A tryptophan on a helix is the landmark of this site, which spans two helices and a histidine-bearing loop of a DUF305 domain-containing protein from Pseudonocardiaceae. The binder is a nanobody. All structures and effects on binding here are computed predictions, not measurements.

Target: MRTFPATPGRFRALWGATLLLLVACSSPSSPEPVTSSPFNTTDTAWIQLMIPMNEQLLPALDLAPPALATFTADLRTSHEQELVALKGLRTRADLPDANVHAGHQMPGLVSDADLAGLRLDPSGLPAKLREHLEQSALLARGEQDSGADQETRELAESITSKRAAQLARLGATGSG

Starting nanobody: EVQLVESGGGLVQAGGSLRLSCVASGISLSGGLHAWYRQPPGNERDWVATIFPAIKFYADSVKGRFTVSRDNAKNTLYLQMNSLEPEDTATYYCWDMTNDIWGQGTLVTVSS

Predicted complex (target, then binder):
């Protein structure tokens, strides 16, 4: 019964995509050189995943018990700064702003079901934070290793470093 | 136009091995993020493994037993499953993140 993410509207709207309008606009008058994007497939996949990973974490941070309040406040600030940069990259890469991961269940991607469970029992929050921090660090390493766009790789390097510090802080707080 | 087609599922005894394939058409798998998910009978879909260029991660329940890989020349994603357990019984799906496309699934049944 549980369907896999049917995010059909975005894909089925290929006709209405801004990209089609840009192609149509570029056809009529002067041939522009085909400009290669500085972004490769690794860059674009990474940007599109990291945005929902950071965004979907934010509501979970509101569920922090007092012992984690300072840590989660700092984490919110860090993740919001990353989102500004990631959304800038999304715009520069001409990527759609739809969340293709809505409804997915993947470690590090906090789902609506995860949030519902945390509202009932916030004691699960440290494990969810650890999953997110670990998975996003690994994904950022993948971007550093195989991405092409310099600004995107630099953001991924920054995120890798921040996640290491955040994981160390989380481990010290929960000690476990 | 864009399609992922899984194959390689079947009935296998506990302790056995299977290799699942996911052949892509209409897109290149090179450089992208791809994953395997599974849906046990009567349960929700669970994440199994992700490959993002050279980076691979696995659900704890399969770590050390399953390996995800990609053959760019054949445009195919693989899941090598070793030391299979009855709890691995599920329909296995491959997923392409860029296009948000899923395969039709291939059933794996592990008998004791």

Numbering is sequential along each chain, not by antibody convention. The landmark, target Trp46, meets binder Phe52 in CDR2. CDR1 hydrogen-bonds to target Thr42, while binder Trp47, Trp95 and Trp102 lie along the target loop from His101 to Pro107. This design is the current lead until a variant outscores it.

## Trial 1: positions 31 and 53

Serine goes in place of Gly31, whose backbone hydrogen-bonds to target Thr42, and asparagine in place of Pro53, which rests on target Thr42 and Ser146. The pair is predicted to be very damaging. The nanobody shifts, and although Asn53 bonds to Thr42, Ser31 bonds to target Thr41 instead. Losing the backbone pairing is a plausible cause.

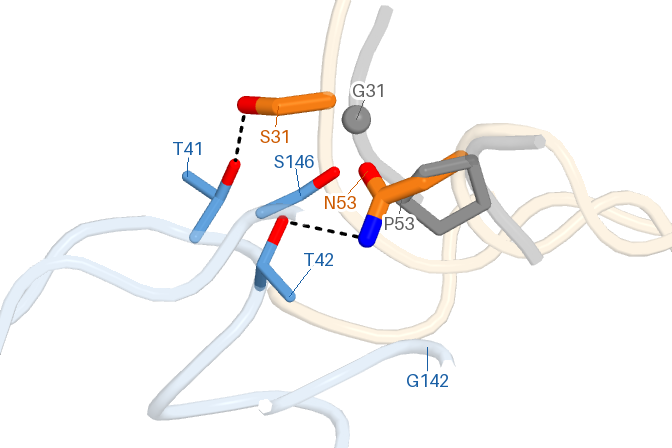
Asparagine in place of Pro53 and serine in place of Gly31 (old side chains gray, new orange), near target Thr41, Thr42 and Ser146 (blue). Dashes in these pictures mark polar contacts in a single prediction; a bond that most other predictions lack is treated as absent in the text.

## Trial 2: positions 33 and 52

The mutations are isoleucine in place of Leu33, which grazes target Ala45 and Leu49, and tyrosine in place of Phe52, which nestles among target Thr42, Trp46, Leu139 and Gly142. By the score, this is far inferior. No reliable complex emerges, so I can only suspect that the added hydroxyl suits this largely nonpolar patch poorly.

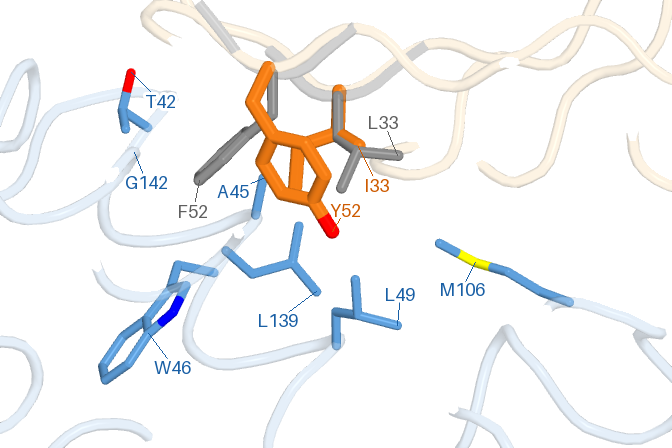
Tyrosine in place of Phe52 and isoleucine in place of Leu33, overlaid on the earlier pose near target Trp46, Leu49 and Leu139.

## Trial 3: positions 53 and 55

Leucine goes in place of Pro53, against target Thr42 and Ser146, and valine in place of Ile55, which skims target Leu138 and Gly142. These are predicted to be very harmful. Leu53 adds contact with Gly142 and Val55 settles on Leu138, but the binder moves and its Phe52 loses Gly142. Leucine may be crowding the neighbouring ring.

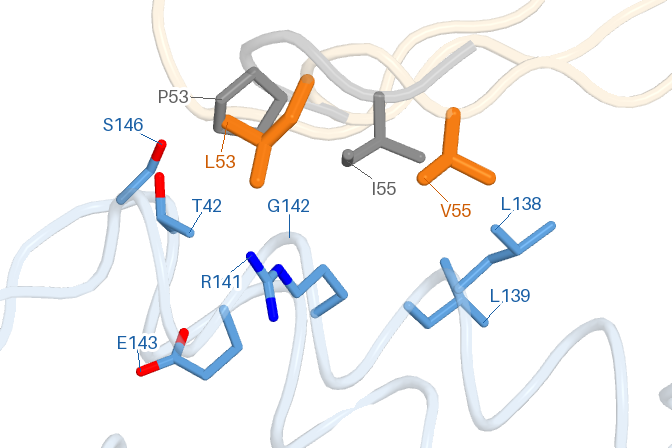
Leucine in place of Pro53 and valine in place of Ile55, near target Leu138, Gly142 and Ser146.

## Trial 4: positions 54 and 98

Here we have glycine in place of Ala54, which has no lasting contact, and valine in place of Thr98, which just reaches target Thr41. The variant is predicted to be advantageous and becomes the current lead. Gly54 stays clear of the target, while Val98 rests on target Ala45. Exchanging a hydroxyl for a methyl probably suits that nonpolar neighbour, though glycine could also contribute through loop shape.

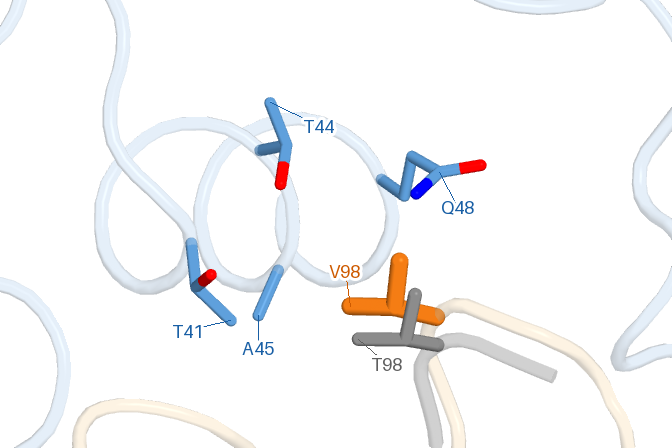
Valine in place of Thr98, near target Thr41, Thr44 and Ala45.

## Trial 5: positions 53 and 97

Alanine goes in place of Pro53, now touching target Ser146, and serine in place of Met97, which lies against target Ala45, Leu49 and His101. The result is superior by the score, and both mutations are kept. Ala53 meets target Gly142, and Ser97 makes only glancing contacts. Meanwhile binder Phe52 gains target Ala45 and binder Val98 gains target Thr44, so smaller side chains may let their neighbours settle closer.

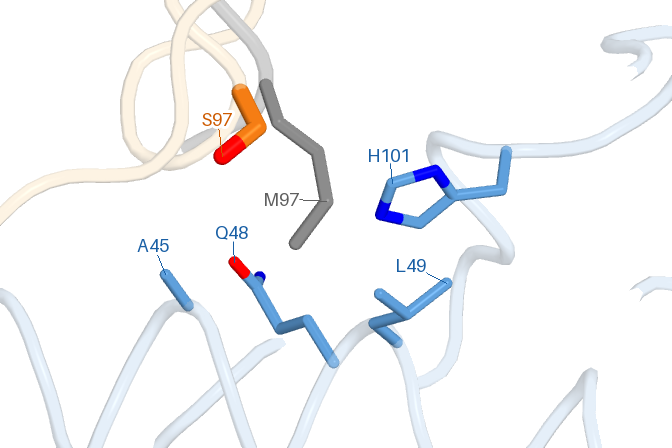
Serine in place of Met97, near target Ala45, Leu49 and His101.

## Trial 6: positions 55 and 56

Next come leucine in place of Ile55, which leans on target Leu138, and threonine in place of Lys56, which has no consistent partner. Both together are predicted to be tolerated, without gain, so the current lead stands. Leu55 only brushes target Leu138 and Gly142 and Thr56 stays free, suggesting that this edge contributes little.

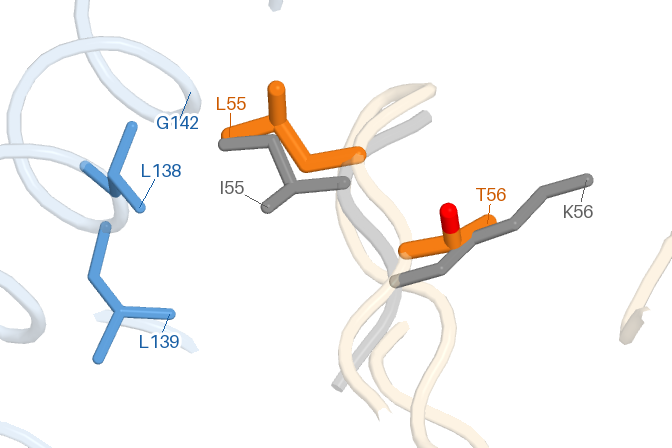
Leucine in place of Ile55 and threonine in place of Lys56, near target Leu138 and Gly142.

## Trial 7: positions 33, 57 and 58

This trial puts arginine in place of Leu33, glutamate in place of Phe57 and glycine in place of Tyr58. Leu33 grazes target Ala45, Leu49 and His101; Phe57 covers target Met106, Gln135 and Leu139; Tyr58 has no stable contact. The combination is predicted to be severely damaging. Arg33 hydrogen-bonds to His101 and binder Ser30 to target Thr41, but Glu57 hardly engages. The new bonds probably cannot repay trading an aromatic ring for a charge beside methionine and leucine.

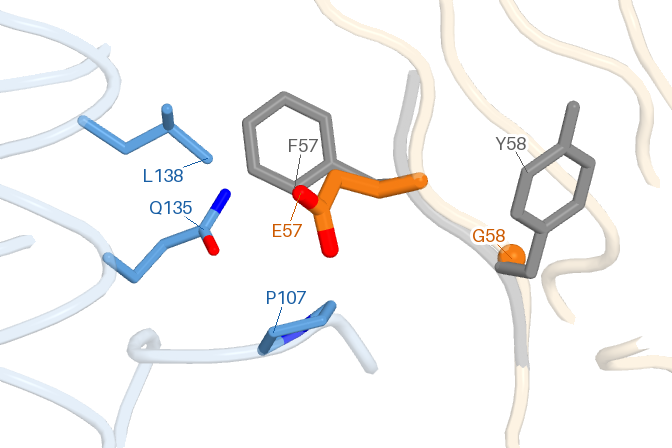
Glutamate in place of Phe57 and glycine in place of Tyr58, with the old binder overlaid on the new pose, near target Pro107, Gln135 and Leu138.

## Trial 8: positions 55 and 58

Threonine goes in place of Ile55, beside target Leu138, and arginine in place of the unengaged Tyr58. The change is predicted to be harmless but no better, and is not kept. Neither new residue holds a contact, while binder Leu33 closes on target Leu49 and His101. Tyr58's ring appears dispensable.

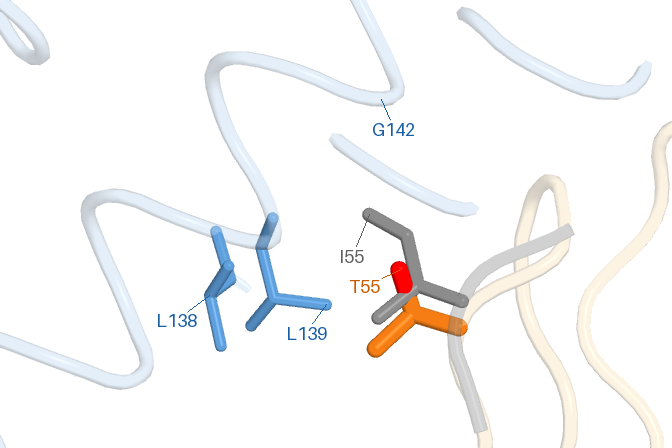
Threonine in place of Ile55, near target Leu138, Leu139 and Gly142.

## Trial 9: positions 52, 53 and 97

Tyrosine goes in place of both Phe52, on the target's Trp46 patch, and Ala53, on target Gly142, with alanine in place of Ser97, loosely beside target His101. The variant is far inferior by the score. It has no dependable pose to inspect, but adjacent tyrosines may be too bulky here.

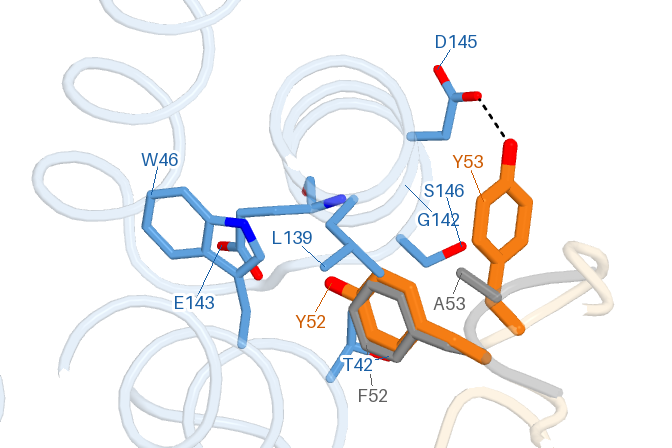
Tyrosines in place of Phe52 and Ala53, near target Trp46, Gly142 and Ser146.

## Trial 10: positions 32 and 33

The mutations are asparagine in place of Gly32, which skims target Thr41, and valine in place of Leu33, lightly against target Ala45, Leu49 and His101. They are predicted to be harmful. Asn32 presses on Thr41 and Val33 on Ala45 and His101, but the nanobody shifts. Contacts around target His104 rearrange and binder Gly31 loses its backbone pairing with target Thr42, which may outweigh the closer packing.

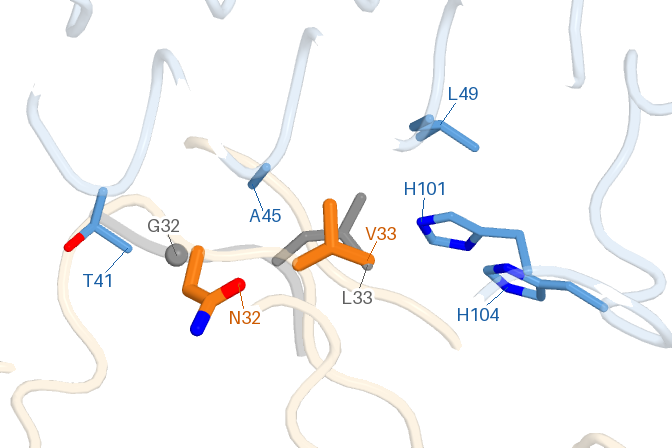
Valine in place of Leu33 and asparagine in place of Gly32, near target Thr41, Ala45 and His101.

## Trial 11: positions 31, 52 and 97

Proline goes in place of Gly31, the partner of target Thr42; tyrosine in place of Phe52, against target Trp46; and alanine in place of Ser97, which brushes target His101. Together they are predicted to be highly damaging. Tyr52 occupies the patch and hydrogen-bonds to target Thr42 and Glu143, but Pro31 bonds to target Thr41 instead of Thr42, and binder Val98 leaves target Thr44. Proline's rigid backbone, lacking an amide hydrogen, could matter as much as the tyrosine.

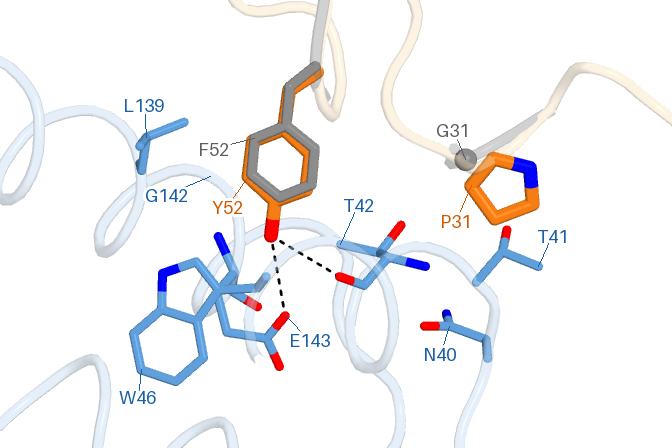
Tyrosine in place of Phe52 and proline in place of Gly31, near target Thr41, Thr42, Trp46 and Glu143.

## Trial 12: positions 28 and 56

Threonine goes in place of both Ser28 and Lys56, neither regularly touching the target. By the score the variant is about level with the current lead, which stays. The threonines find no partners either, presumably why so little changes.

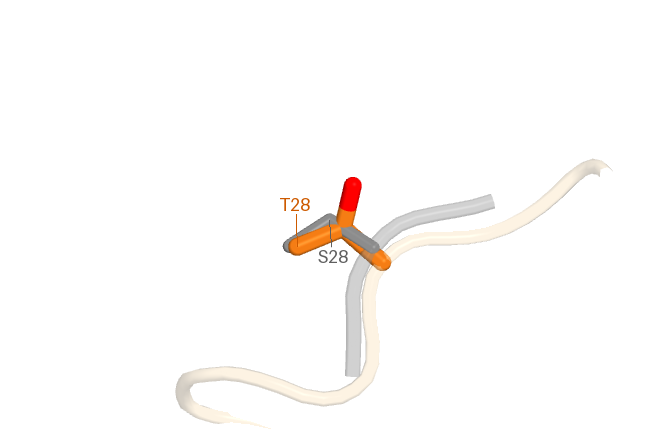
Threonine in place of Ser28, with no target residue near enough to draw.

## Trial 13: positions 30 and 55

Now threonine goes in place of Ser30, just reaching target Thr41, and of Ile55, on target Leu138. The pair is predicted to be tolerated, with no advantage, and is set aside. Both contacts persist, so threonine's branched shape seems an adequate stand-in for isoleucine.

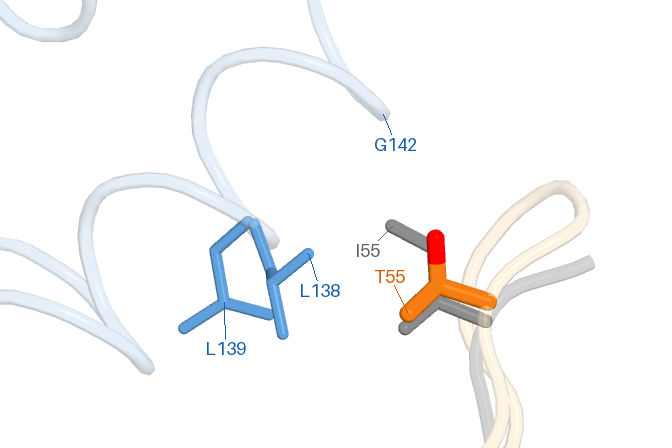
Threonine in place of Ile55, beside target Leu138, Leu139 and Gly142.

## Trial 14: positions 31, 32 and 98

This variant has asparagine in place of Gly31, histidine in place of Gly32 and phenylalanine in place of Val98. The glycines respectively bond to target Thr42 and graze target Thr41, while the valine sits on target Thr44 and Ala45. It is predicted to be strongly harmful. Asn31 preserves the backbone bonds and His32 lies on Thr41, but Phe98 scarcely makes contact and binder Phe57 loses target Met106. The added bulk probably spoils the fit.

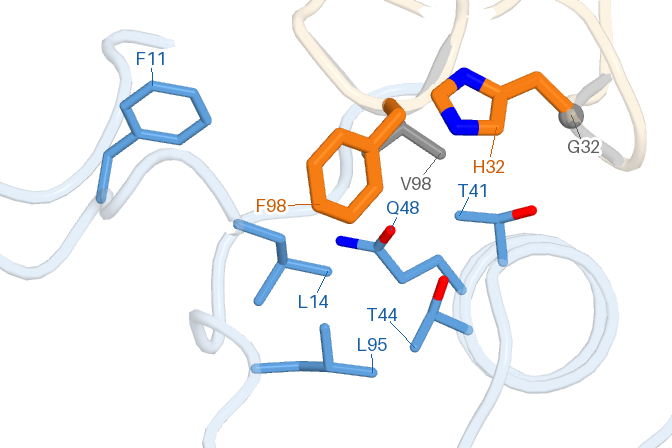
Phenylalanine in place of Val98 and histidine in place of Gly32, with the old binder overlaid on the new pose, near target Thr41, Thr44 and Gln48.

## Trial 15: positions 52 and 100

Glutamine goes in place of Phe52, against target Trp46 and Leu139, and glycine in place of Asp100, which touches target Val100. The score marks this as greatly inferior. The binder cannot be placed with confidence. I suspect the lost aromatic ring, though a more flexible CDR3 could contribute.

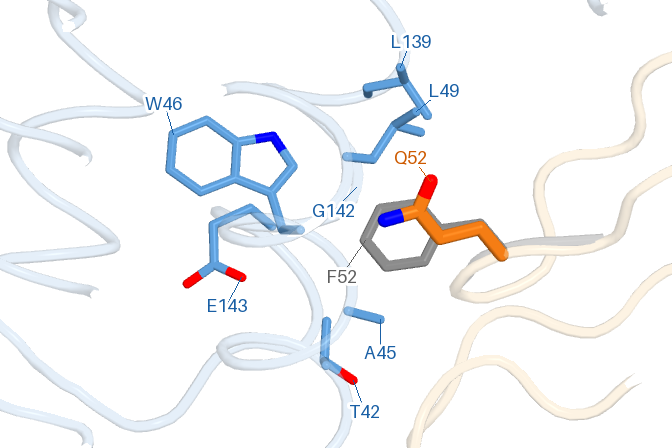
Glutamine in place of Phe52, overlaid on the earlier pose near target Trp46, Leu139 and Gly142.

## Trial 16: positions 30, 53 and 56

Lysine goes in place of Ser30, which grazes target Thr41; isoleucine in place of Ala53, on target Gly142; and threonine in place of the unengaged Lys56. The set is predicted to be helpful, and all three join the current lead. Ile53 spans target Thr42 and Ser146, while Lys30 and Thr56 add no contacts. Binder Leu33 closes on target His101, and target His104 leaves binder Trp95 to hydrogen-bond with binder Trp47. Isoleucine is the likeliest contributor, though not isolated; branching near the backbone may fit better than leucine's shape.

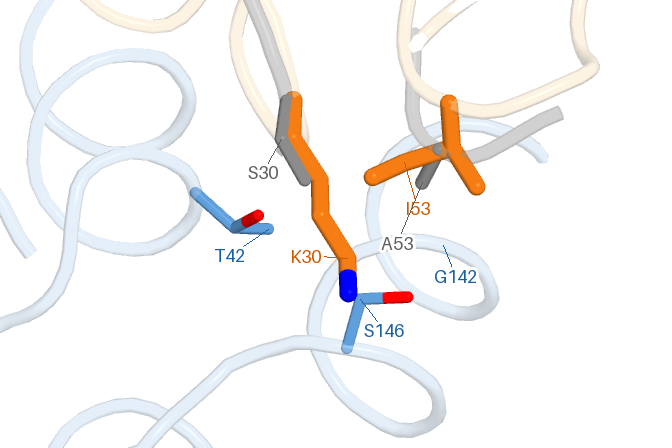
Isoleucine in place of Ala53 and lysine in place of Ser30, near target Thr42, Gly142 and Ser146.

## Trial 17: positions 33, 52 and 57

Glycine goes in place of Leu33, on target His101; asparagine in place of Phe52, on target Trp46; and glutamate in place of Phe57, now covering target Met106, Pro107, Gln135, Leu138 and Leu139. This is predicted to be very damaging. No trustworthy pose results, probably because so much hydrophobic surface disappears at once.

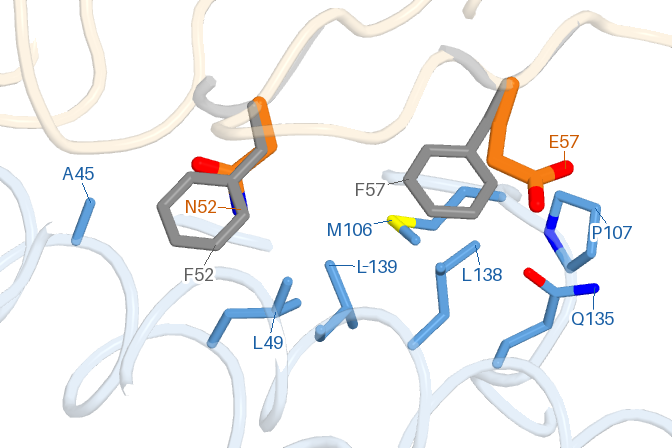
Asparagine in place of Phe52 and glutamate in place of Phe57, overlaid on the earlier pose near target Met106, Pro107 and Leu139.

## Trial 18: positions 53 and 97

Tyrosine goes in place of Ile53, against target Thr42 and Ser146, and glutamine in place of Ser97, which skims target Ala45, Gln48, Val100 and His101. The pair is much inferior by the score. Tyr53 lies on target Gly142, Asp145 and Ser146, and Gln97 hydrogen-bonds to His101 and the Ala45 backbone. However, binder Gly31 loses its backbone pairing with Thr42 and binder Val98 leaves target Thr44, suggesting that the larger residues wedge the binder off that helix.

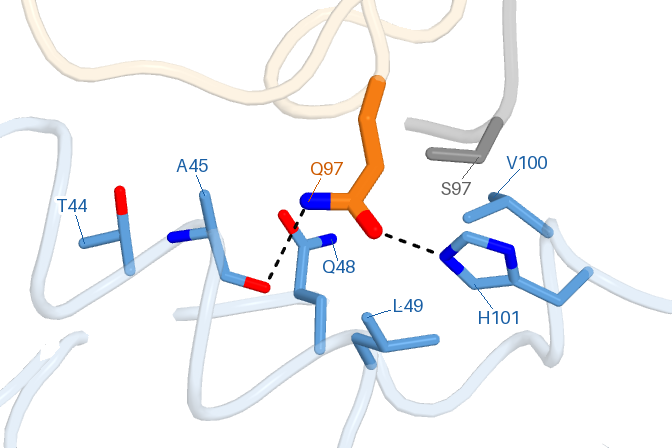
Glutamine in place of Ser97, near target Ala45, Val100 and His101.

## What this target wants

The best design comes from trial 16 and is far superior to the start by the score. It carries the new residues Lys30, Ile53, Gly54, Thr56, Ser97 and Val98.

Final nanobody: EVQLVESGGGLVQAGGSLRLSCVASGISLKGGLHAWYRQPPGNERDWVATIFIGITFYADSVKGRFTVSRDNAKNTLYLQMNSLEPEDTATYYCWDSVNDIWGQGTLVTVSS

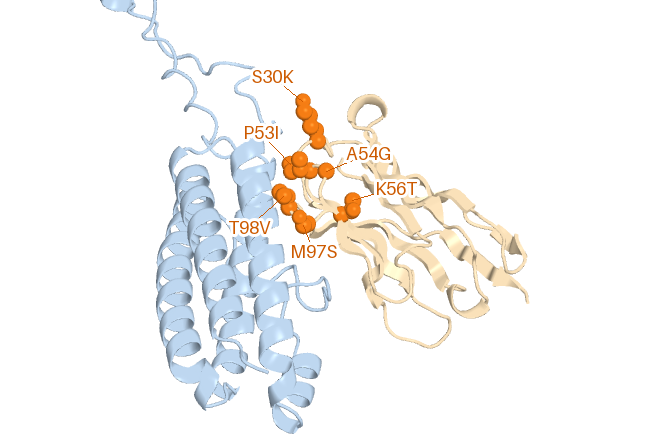
The final complex, with the target pale blue, the binder pale orange and side chains that differ from the start as orange spheres.

The predictions favor an aromatic core, with binder Phe52 on target Trp46 and Leu139, and binder Phe57 bridging target Met106 and Leu139. Every variant replacing either scores far lower, though always alongside other mutations. Binder Gly31 pairs its backbone with target Thr42, while binder Leu33, Trp47, Thr50, Trp95 and Asp100 line the target's histidine-bearing loop.

Around that core, the predictions favor modest side chains on the binder: isoleucine or alanine at 53, a small serine at 97 and a compact, nonpolar valine at 98. Positions 28, 30, 55, 56 and 58 appear permissive. They disfavor polar or charged replacements for the phenylalanines, aromatic bulk at 53 or 98, and changes to the glycines at 31 and 32. In these models, extra hydrogen bonds do not make up for disturbed packing or a lost backbone pairing.